Scientist: The target is DNA recombination-mediator protein A from Actinomycetes: MTTIAVTGHMDLAESTVPLVQEELRDLLRDHQGDLVGVTCLARGSDTLFAEAVVEAGGRLVVILPSRDYRQAKVKPDHAPAFDRLAAAAEVVTMPYDTANRAAYEAANGELLKRADRLVAVWDGAPPSGKGGGTADTVEQARSAGVPVDVIWPRDARRGS

The starting nanobody, numbered sequentially along its chain, is: EVQLLESGGGEVQPGGSLRLSCAASGFTGNIGVMSWYRQAPGKQREWVSHIYQGGAIAYAESVKGRFTISRDNAKNTLYLQMSSLRAEDTAVYYCARLYFSGGELELVWGQGTLVTVKP

A model of the two together, with the target as the first chain:
């Protein structure tokens, strides 16, 4: 059983989506039959990863930072994909009432604790200084000895 | 179009057993992720179990050791074997299918089958 966690940009350009989907499909093909995907199910990269896990026949685990996360943080444009994928997942909710900084850090820690490896859909940009972004998660994974597979197709772009 | 038809609900005594079936039709490709949910009167729908396309299985804590999910891929049929039934298992049980292919997510629900465990 191989547990793969995801981190990545939420703001992938429309032209980048199919490129990332193909690379995710290729990466997960090597783990068919005993795959567990772990995600916080944010928009963008997290969602593309969750879809790829389901397509590959893998087990899906969704980690929510707080009990109010779905109602407080999932925007209407993301809600349909979130709700559909969550309905096929084991949902783990961190012991927080609201999605504050500590809740997000706890969720990220739980994600990495479960992971045998991390997939990062990431343009390689350094941390913004605000914390909790893709670069920060990659640094945490590497510091914890979790191997990181970076996905950023040749012509990939952030933005709509 | 995809249709899910549940059957096998009914009345049982506490400690009894039931087997639910869910016949899936109207799709091509694999059966996808198949699930059981339940909804008791006045409560929100709650997850019972998943069986993933690759065969991995997960259960809600409240049913572990009492319920067994299975599927017959040749018949496109999902099953829930329920044993050691309790009054709190009384609910309408729903089958669900999640499928992703070609960039499309599809979640379909059945109409439900009622299970009543007499007090």
């Amino acid at each position: 059983m191989t547990t793969i966690a995801v981190t990545g940009h939420m703001d992938l350009a429309e032209s980048t989506v199919p490129l990332v989907q193909e690379e995710l499909r290729d990466l997960l093909r090597d783990h068919q039959g005993d795959l567990v995907g772990v995600t916080c199910l944010a928009r963008g990269s997290d969602t593309l990863f969750a879809e790829a896990v389901v397509e590959a026949g893998g087990r899906l685990v969704v980690i929510l930072p707080s009990r109010d996360y779905r109602q407080a943080k999932v925007k209407p444009d993301h809600a349909p994909a979130f709700d559909r994928l969550a309905a096929a997942a084991e949902v783990v909710t961190m012991p927080y009432d609201t999605a504050n900084r500590a809740a997000y850090e706890a969720a990220n820690g739980e994600l990495l604790k479960r992971a045998d490896r991390l997939v990062a859909v990431w343009d390689g940009a350094p941390p913004s200084g605000k914390g909790g972004g893709t670069a920060d998660t990659v640094e945490q994974a590497r510091s914890a000895g979790v191997p990181v597979d970076v996905i950023w197709p040749r012509d990939a772009r952030r933005g709509s | 179009e995809v249709q899910l038809l549940e059957s096998g609900g009914g009345e049982v005594q506490p400690g009894g057993s039931l087997r639910l079936s869910c016949a899936a039709s109207g799709f091509t490709g694999n059966i996808g992720v198949m699930s059981w949910y339940r909804q008791a009167p006045g409560k929100q729908r709650e997850w019972v179990s998943h069986i993933y396309q690759g065969g991995a299985i997960a259960y809600a804590e409240s049913v572990k050791g009492r319920f067994t999910i299975s599927r017959d891929n040749a018949k496109n049929t999902l099953y829930l074997q329920m044993s050691s039934l309790r009054a709190e298992d009384t609910a309408v049980y729903y089958c669900a299918r999640l499928y992703f292919s070609g960039g499309e997510l599809e979640l379909v629900w059945g109409q439900g089958t009622l299970v009543t465990v007499k007090p």

Colleague: All structures and binding outcomes here are computed predictions, with no measurements behind them.

Scientist: Tell me plainly whether L98W helps or harms the nanobody's binding.

Colleague: It harms predicted binding badly. L98 in CDR3 nestles among target V54, R84, L85 and A88, whereas the mutant cannot be placed reliably. The indole is probably too bulky for that space, so we keep leucine.

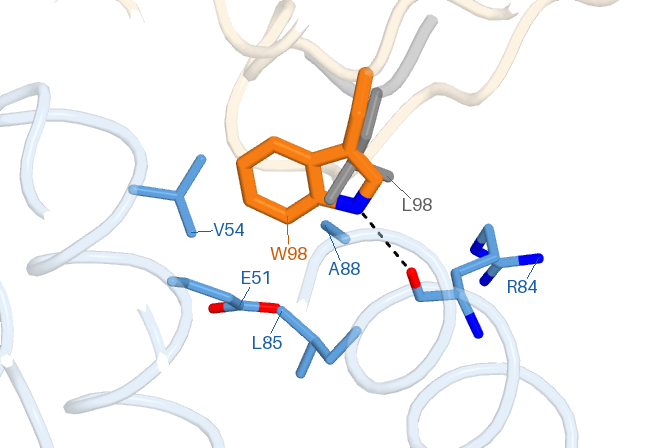
L98W near target V54, R84, L85 and A88, with the old side chain gray, the new one orange and target residues blue. Here and below, any dashes link polar atoms that lie close in one sampled model; the text goes by what most predictions agree on, which may be fewer bonds.

Scientist: True or false: the G54T mutant and the baseline bind about equally.

Colleague: False; it is predicted to bind worse. G54 in CDR2 makes a backbone-to-backbone hydrogen bond with target G57. Threonine also bonds to that backbone and adds packing, so the contacts don't explain the drop. Perhaps the loop needs glycine's flexibility. G54 stays.

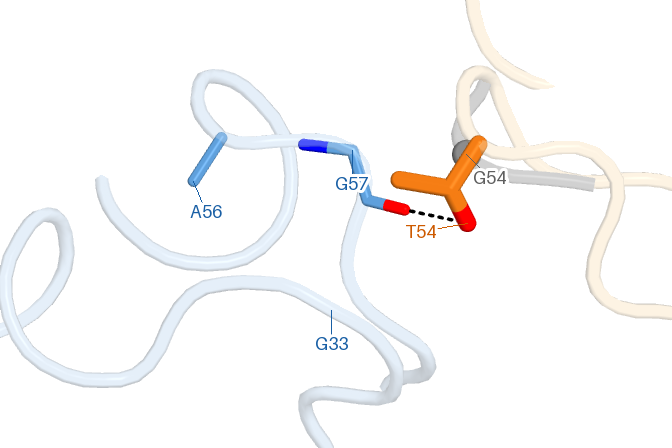
G54T beside target A56 and G57.

Scientist: Does N30R make the nanobody stick better?

Colleague: Yes, modelled binding improves, and this becomes the baseline. N30 in CDR1 has no consistent partner, but the longer, positive arginine forms a salt bridge with target E55. That seems to outweigh some lost packing: binder Q53 leaves target G57, binder L98 leaves target V54, and binder F100 trades target E51 for V54.

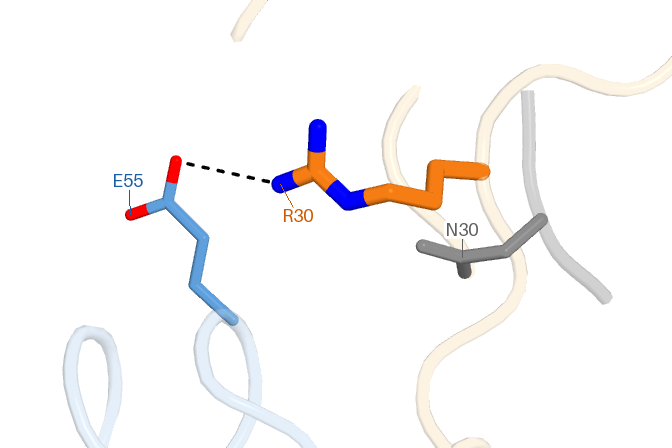
N30R with target E55.

Scientist: Does Y52D help or harm?

Colleague: It does severe harm in the prediction. Y52 in CDR2 lies against target G58 and R59 and hydrogen-bonds to the backbone of target A88. With aspartate, no dependable complex emerges. A negative charge might look suited to R59, but it probably cannot replace the ring's surface and reach. Tyrosine stays.

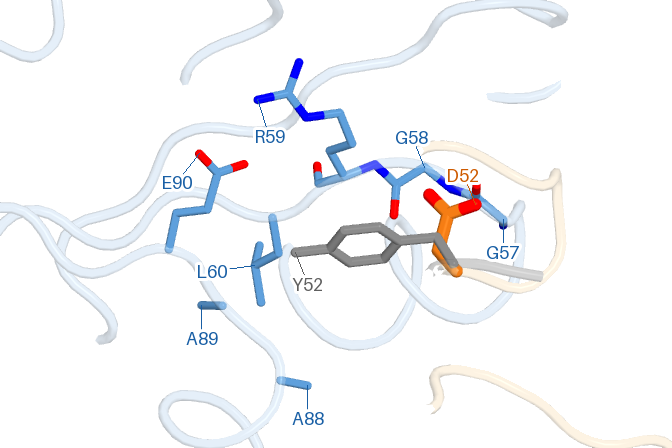
Y52D laid onto the earlier design's pose, near target G58, R59, L60 and A88.

Scientist: Suppose I claim that V33W leaves binding about the same. True or false?

Colleague: False; it is expected to bind far worse. V33 in CDR1 rests on target A88, and the mutant's placement is uncertain. Tryptophan likely crowds a close approach to that helix, so valine remains.

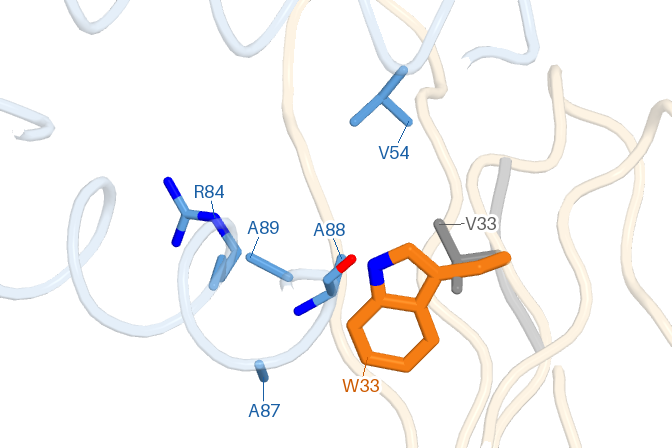
V33W laid onto the earlier design's pose, near target V54, A87 and A88.

Scientist: In your view, does G32A improve binding?

Colleague: Yes, the prediction improves, and we carry it forward. Both residues at this CDR1 position only graze target V54, so direct contact explains little. Elsewhere, binder R30 gains a hydrogen bond to the backbone of target E55, and the backbone of binder L105 gains one to target R84. Binder F100 and L105 lose their packing on target V54 and L85, respectively. Alanine may steady the loop.

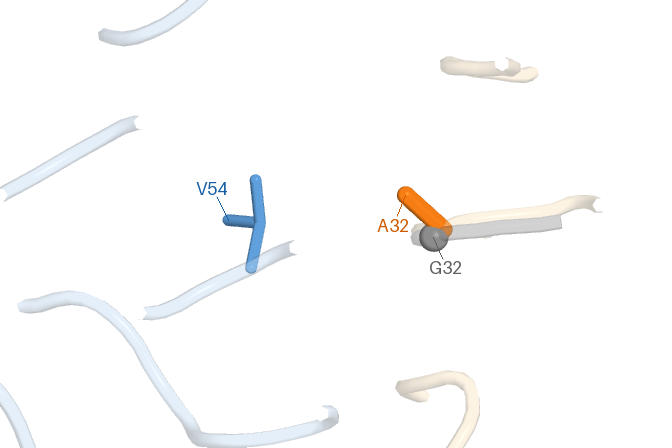
G32A with target V54.

Scientist: At the same position, is A32L helpful or harmful?

Colleague: Helpful, as modelled, and it joins the baseline. Where alanine just brushes target V54, leucine sits against both V54 and E55. Binder V33 also reaches target V54, and binder Q53 hydrogen-bonds to the backbones of target V54 and E55. The longer hydrophobic side chain plausibly fills spare room at the helix end.

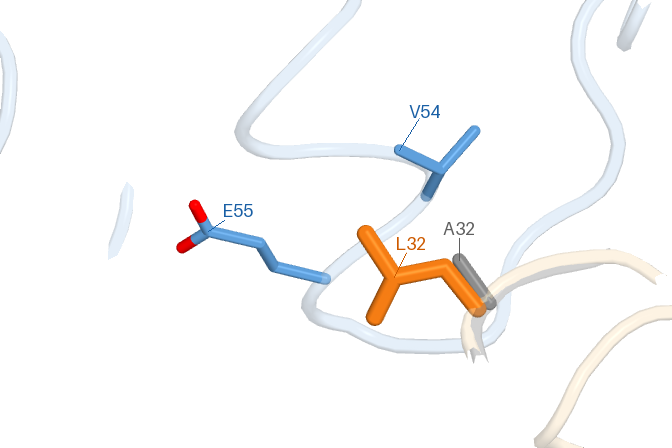
A32L beside target V54 and E55.

Scientist: True or false: H50V binds about as well as the baseline.

Colleague: False; predicted binding is much worse. H50 in CDR2 presses against target A88 and A89 and hydrogen-bonds to the A89 backbone. Valine is shorter and its side chain cannot make that bond, which may be why the mutant finds no convincing position. We keep histidine.

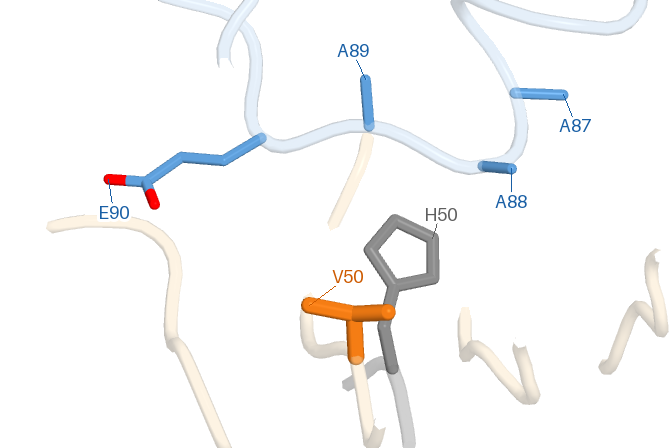
H50V near target A87, A88, A89 and E90.

Scientist: Would A58I give a tighter hold on the target?

Colleague: No, computed binding gets worse. A58 in CDR2 touches target E90, and isoleucine touches target R59 as well. The extra contact doesn't explain the loss, though a larger nonpolar group could hinder hydration of those charged residues. Alanine stays.

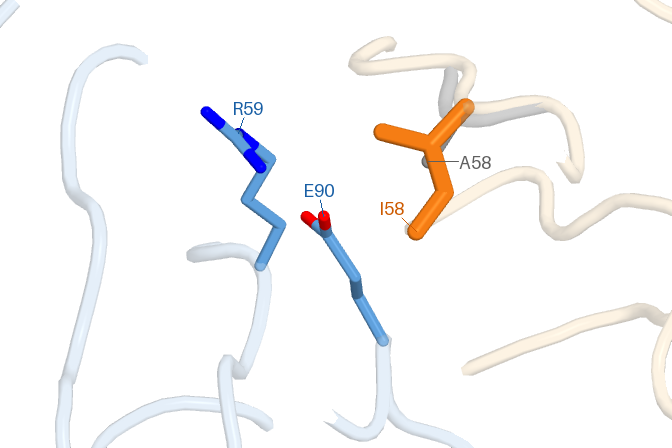
A58I with target R59 and E90.

Scientist: Plainly, does S101E help or harm?

Colleague: Neither, really; predicted binding is about the same. Neither serine nor glutamate at this CDR3 position keeps a contact with the target, so the added charge presumably has no partner. The baseline retains serine.

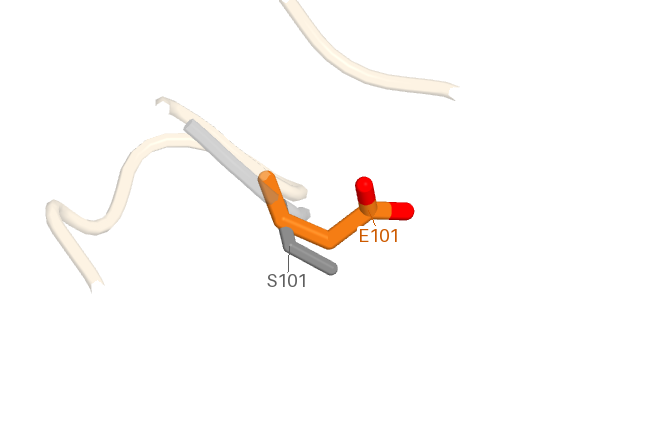
S101E, with no target residue close enough to draw.

Scientist: My claim is that H50L and the baseline bind about equally. Is that true?

Colleague: No, it is predicted to bind far worse. Leucine contacts target A89 and E90, giving up histidine's A88 packing and A89 hydrogen bond. In the binder's framework, Y37 gains a bond to the backbone of target A86, while W47 touches target V91 and bonds to its backbone. Those gains may reflect a shifted fit, and they don't compensate. H50 remains.

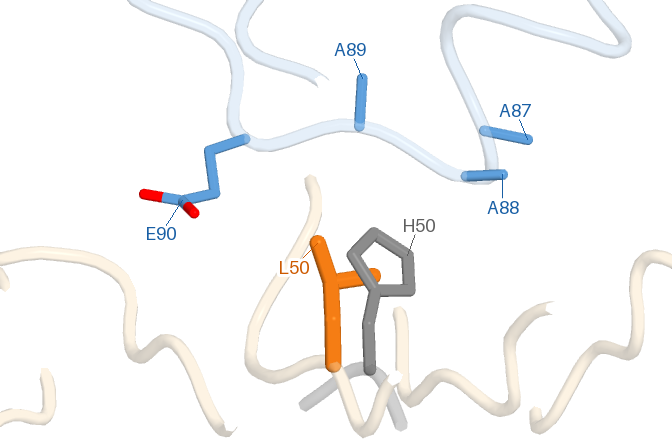
H50L near target A88, A89 and E90.

Scientist: Does H50M make it stick better?

Colleague: No, modelled binding falls sharply, so histidine stays. Methionine preserves the packing on target A88 and A89 but lacks the hydrogen bond. Binder W109 also picks up target A87, while binder V33 loses target V54. Valine, leucine and methionine all lack the polar ring, suggesting that its shape and hydrogen bonding supply something hydrophobic contact cannot.

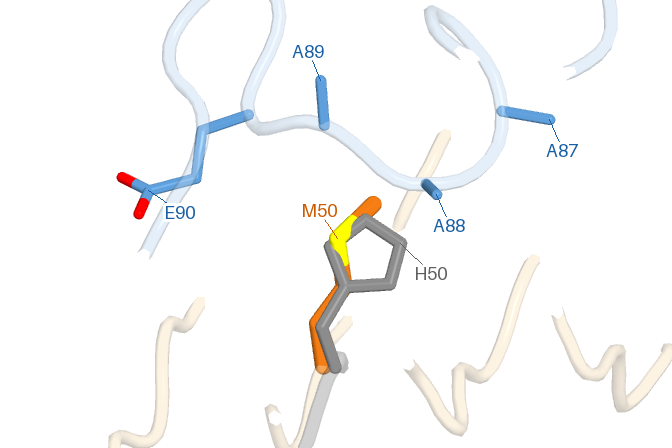
H50M alongside target A87, A88, A89 and E90.

Scientist: Is Q53S a help or a hindrance?

Colleague: A help, by the prediction, and it enters the baseline. Q53 in CDR2 bonds to the backbones of target V54 and E55 and leans on G57, whereas serine only skims V54 and G57. However, binder G54 regains its backbone bond with target G57, which the preceding baseline lacks. A smaller side chain may let the two backbones settle together.

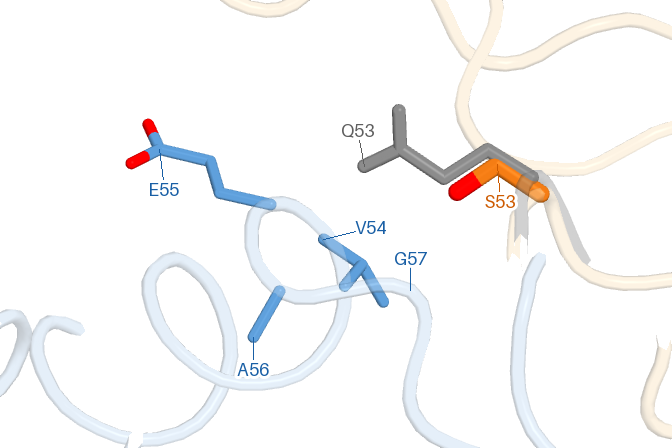
Q53S near target V54, E55, A56 and G57.

Scientist: True or false: M34S binds about as well as the baseline.

Colleague: True, they are predicted to bind about equally. Neither residue at this CDR1 position engages the target consistently. Binder R30 loses its bond to the backbone of target E55, at little apparent cost. We keep methionine.

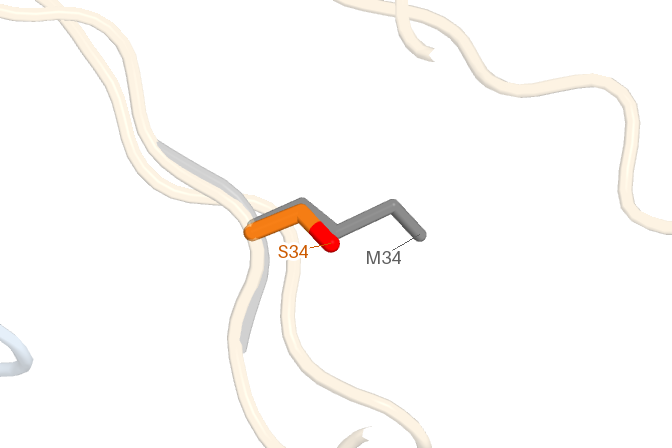
M34S, with no target residue near enough to show.

Scientist: Does L98N strengthen binding?

Colleague: No, expected binding is far weaker, and leucine stays. In this baseline, L98 in CDR3 rests against target A88, while the asparagine mutant has no trustworthy placement. A polar amide probably suits this nonpolar spot poorly. Together with L98W, that suggests both size and hydrophobicity matter.

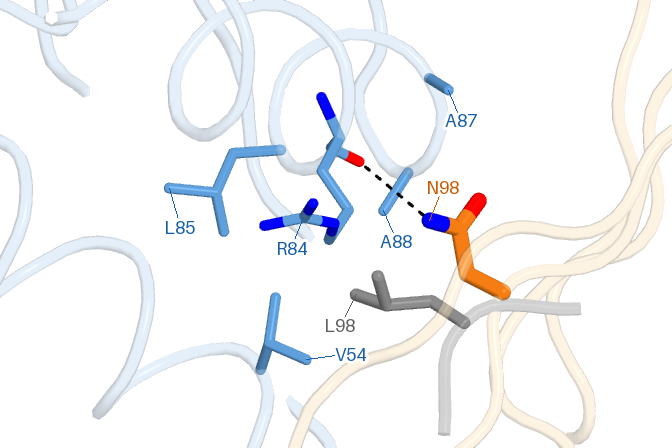
L98N among target V54, R84, L85, A87 and A88.

Scientist: Which design is best overall?

Colleague: The one carrying N30R, G32L by way of alanine, and Q53S. It has a confidently modelled interface and is predicted to bind far better than the start. Its sequence is: EVQLLESGGGEVQPGGSLRLSCAASGFTGRILVMSWYRQAPGKQREWVSHIYSGGAIAYAESVKGRFTISRDNAKNTLYLQMSSLRAEDTAVYYCARLYFSGGELELVWGQGTLVTVKP

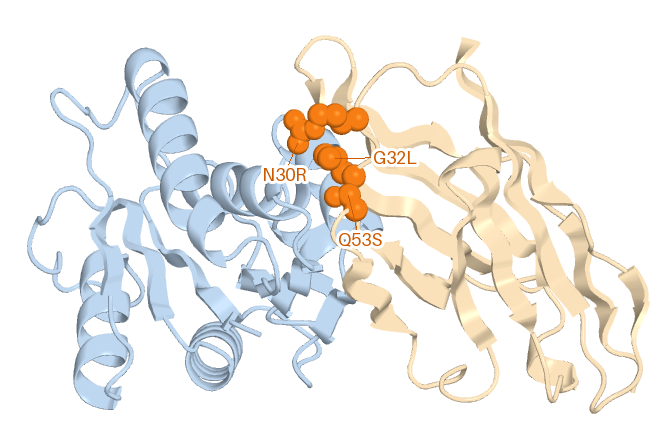
The whole final complex, with the target pale blue, the binder pale orange and side chains that differ from the start as orange spheres.

Scientist: What does this target want from a binder?

Colleague: The predictions favor hydrogen bonds to its exposed backbone, surrounded by closely fitted packing. Binder Y37 bonds to target A87, binder H50 to target A89, binder Y52 to target L60 and A88, and binder G54 to target G57. In CDR2, the favored residues are histidine at 50, tyrosine at 52, a small serine at 53 and glycine at 54.

Around target V54 and E55, they favor a hydrophobic leucine at binder position 32 and a long, positive arginine at 30, whose final contact is a hydrogen bond to the E55 backbone. Target A88 suits modest hydrophobic side chains, as in binder V33 and L98. Binder W47, F100, L105 and L107 complete the interface, though no mutant probes them.

On the binder, the predictions argue against tryptophan at 33 or 98, asparagine at 98, aspartate at 52, aliphatic replacements at 50, and larger branched residues at 54 or 58.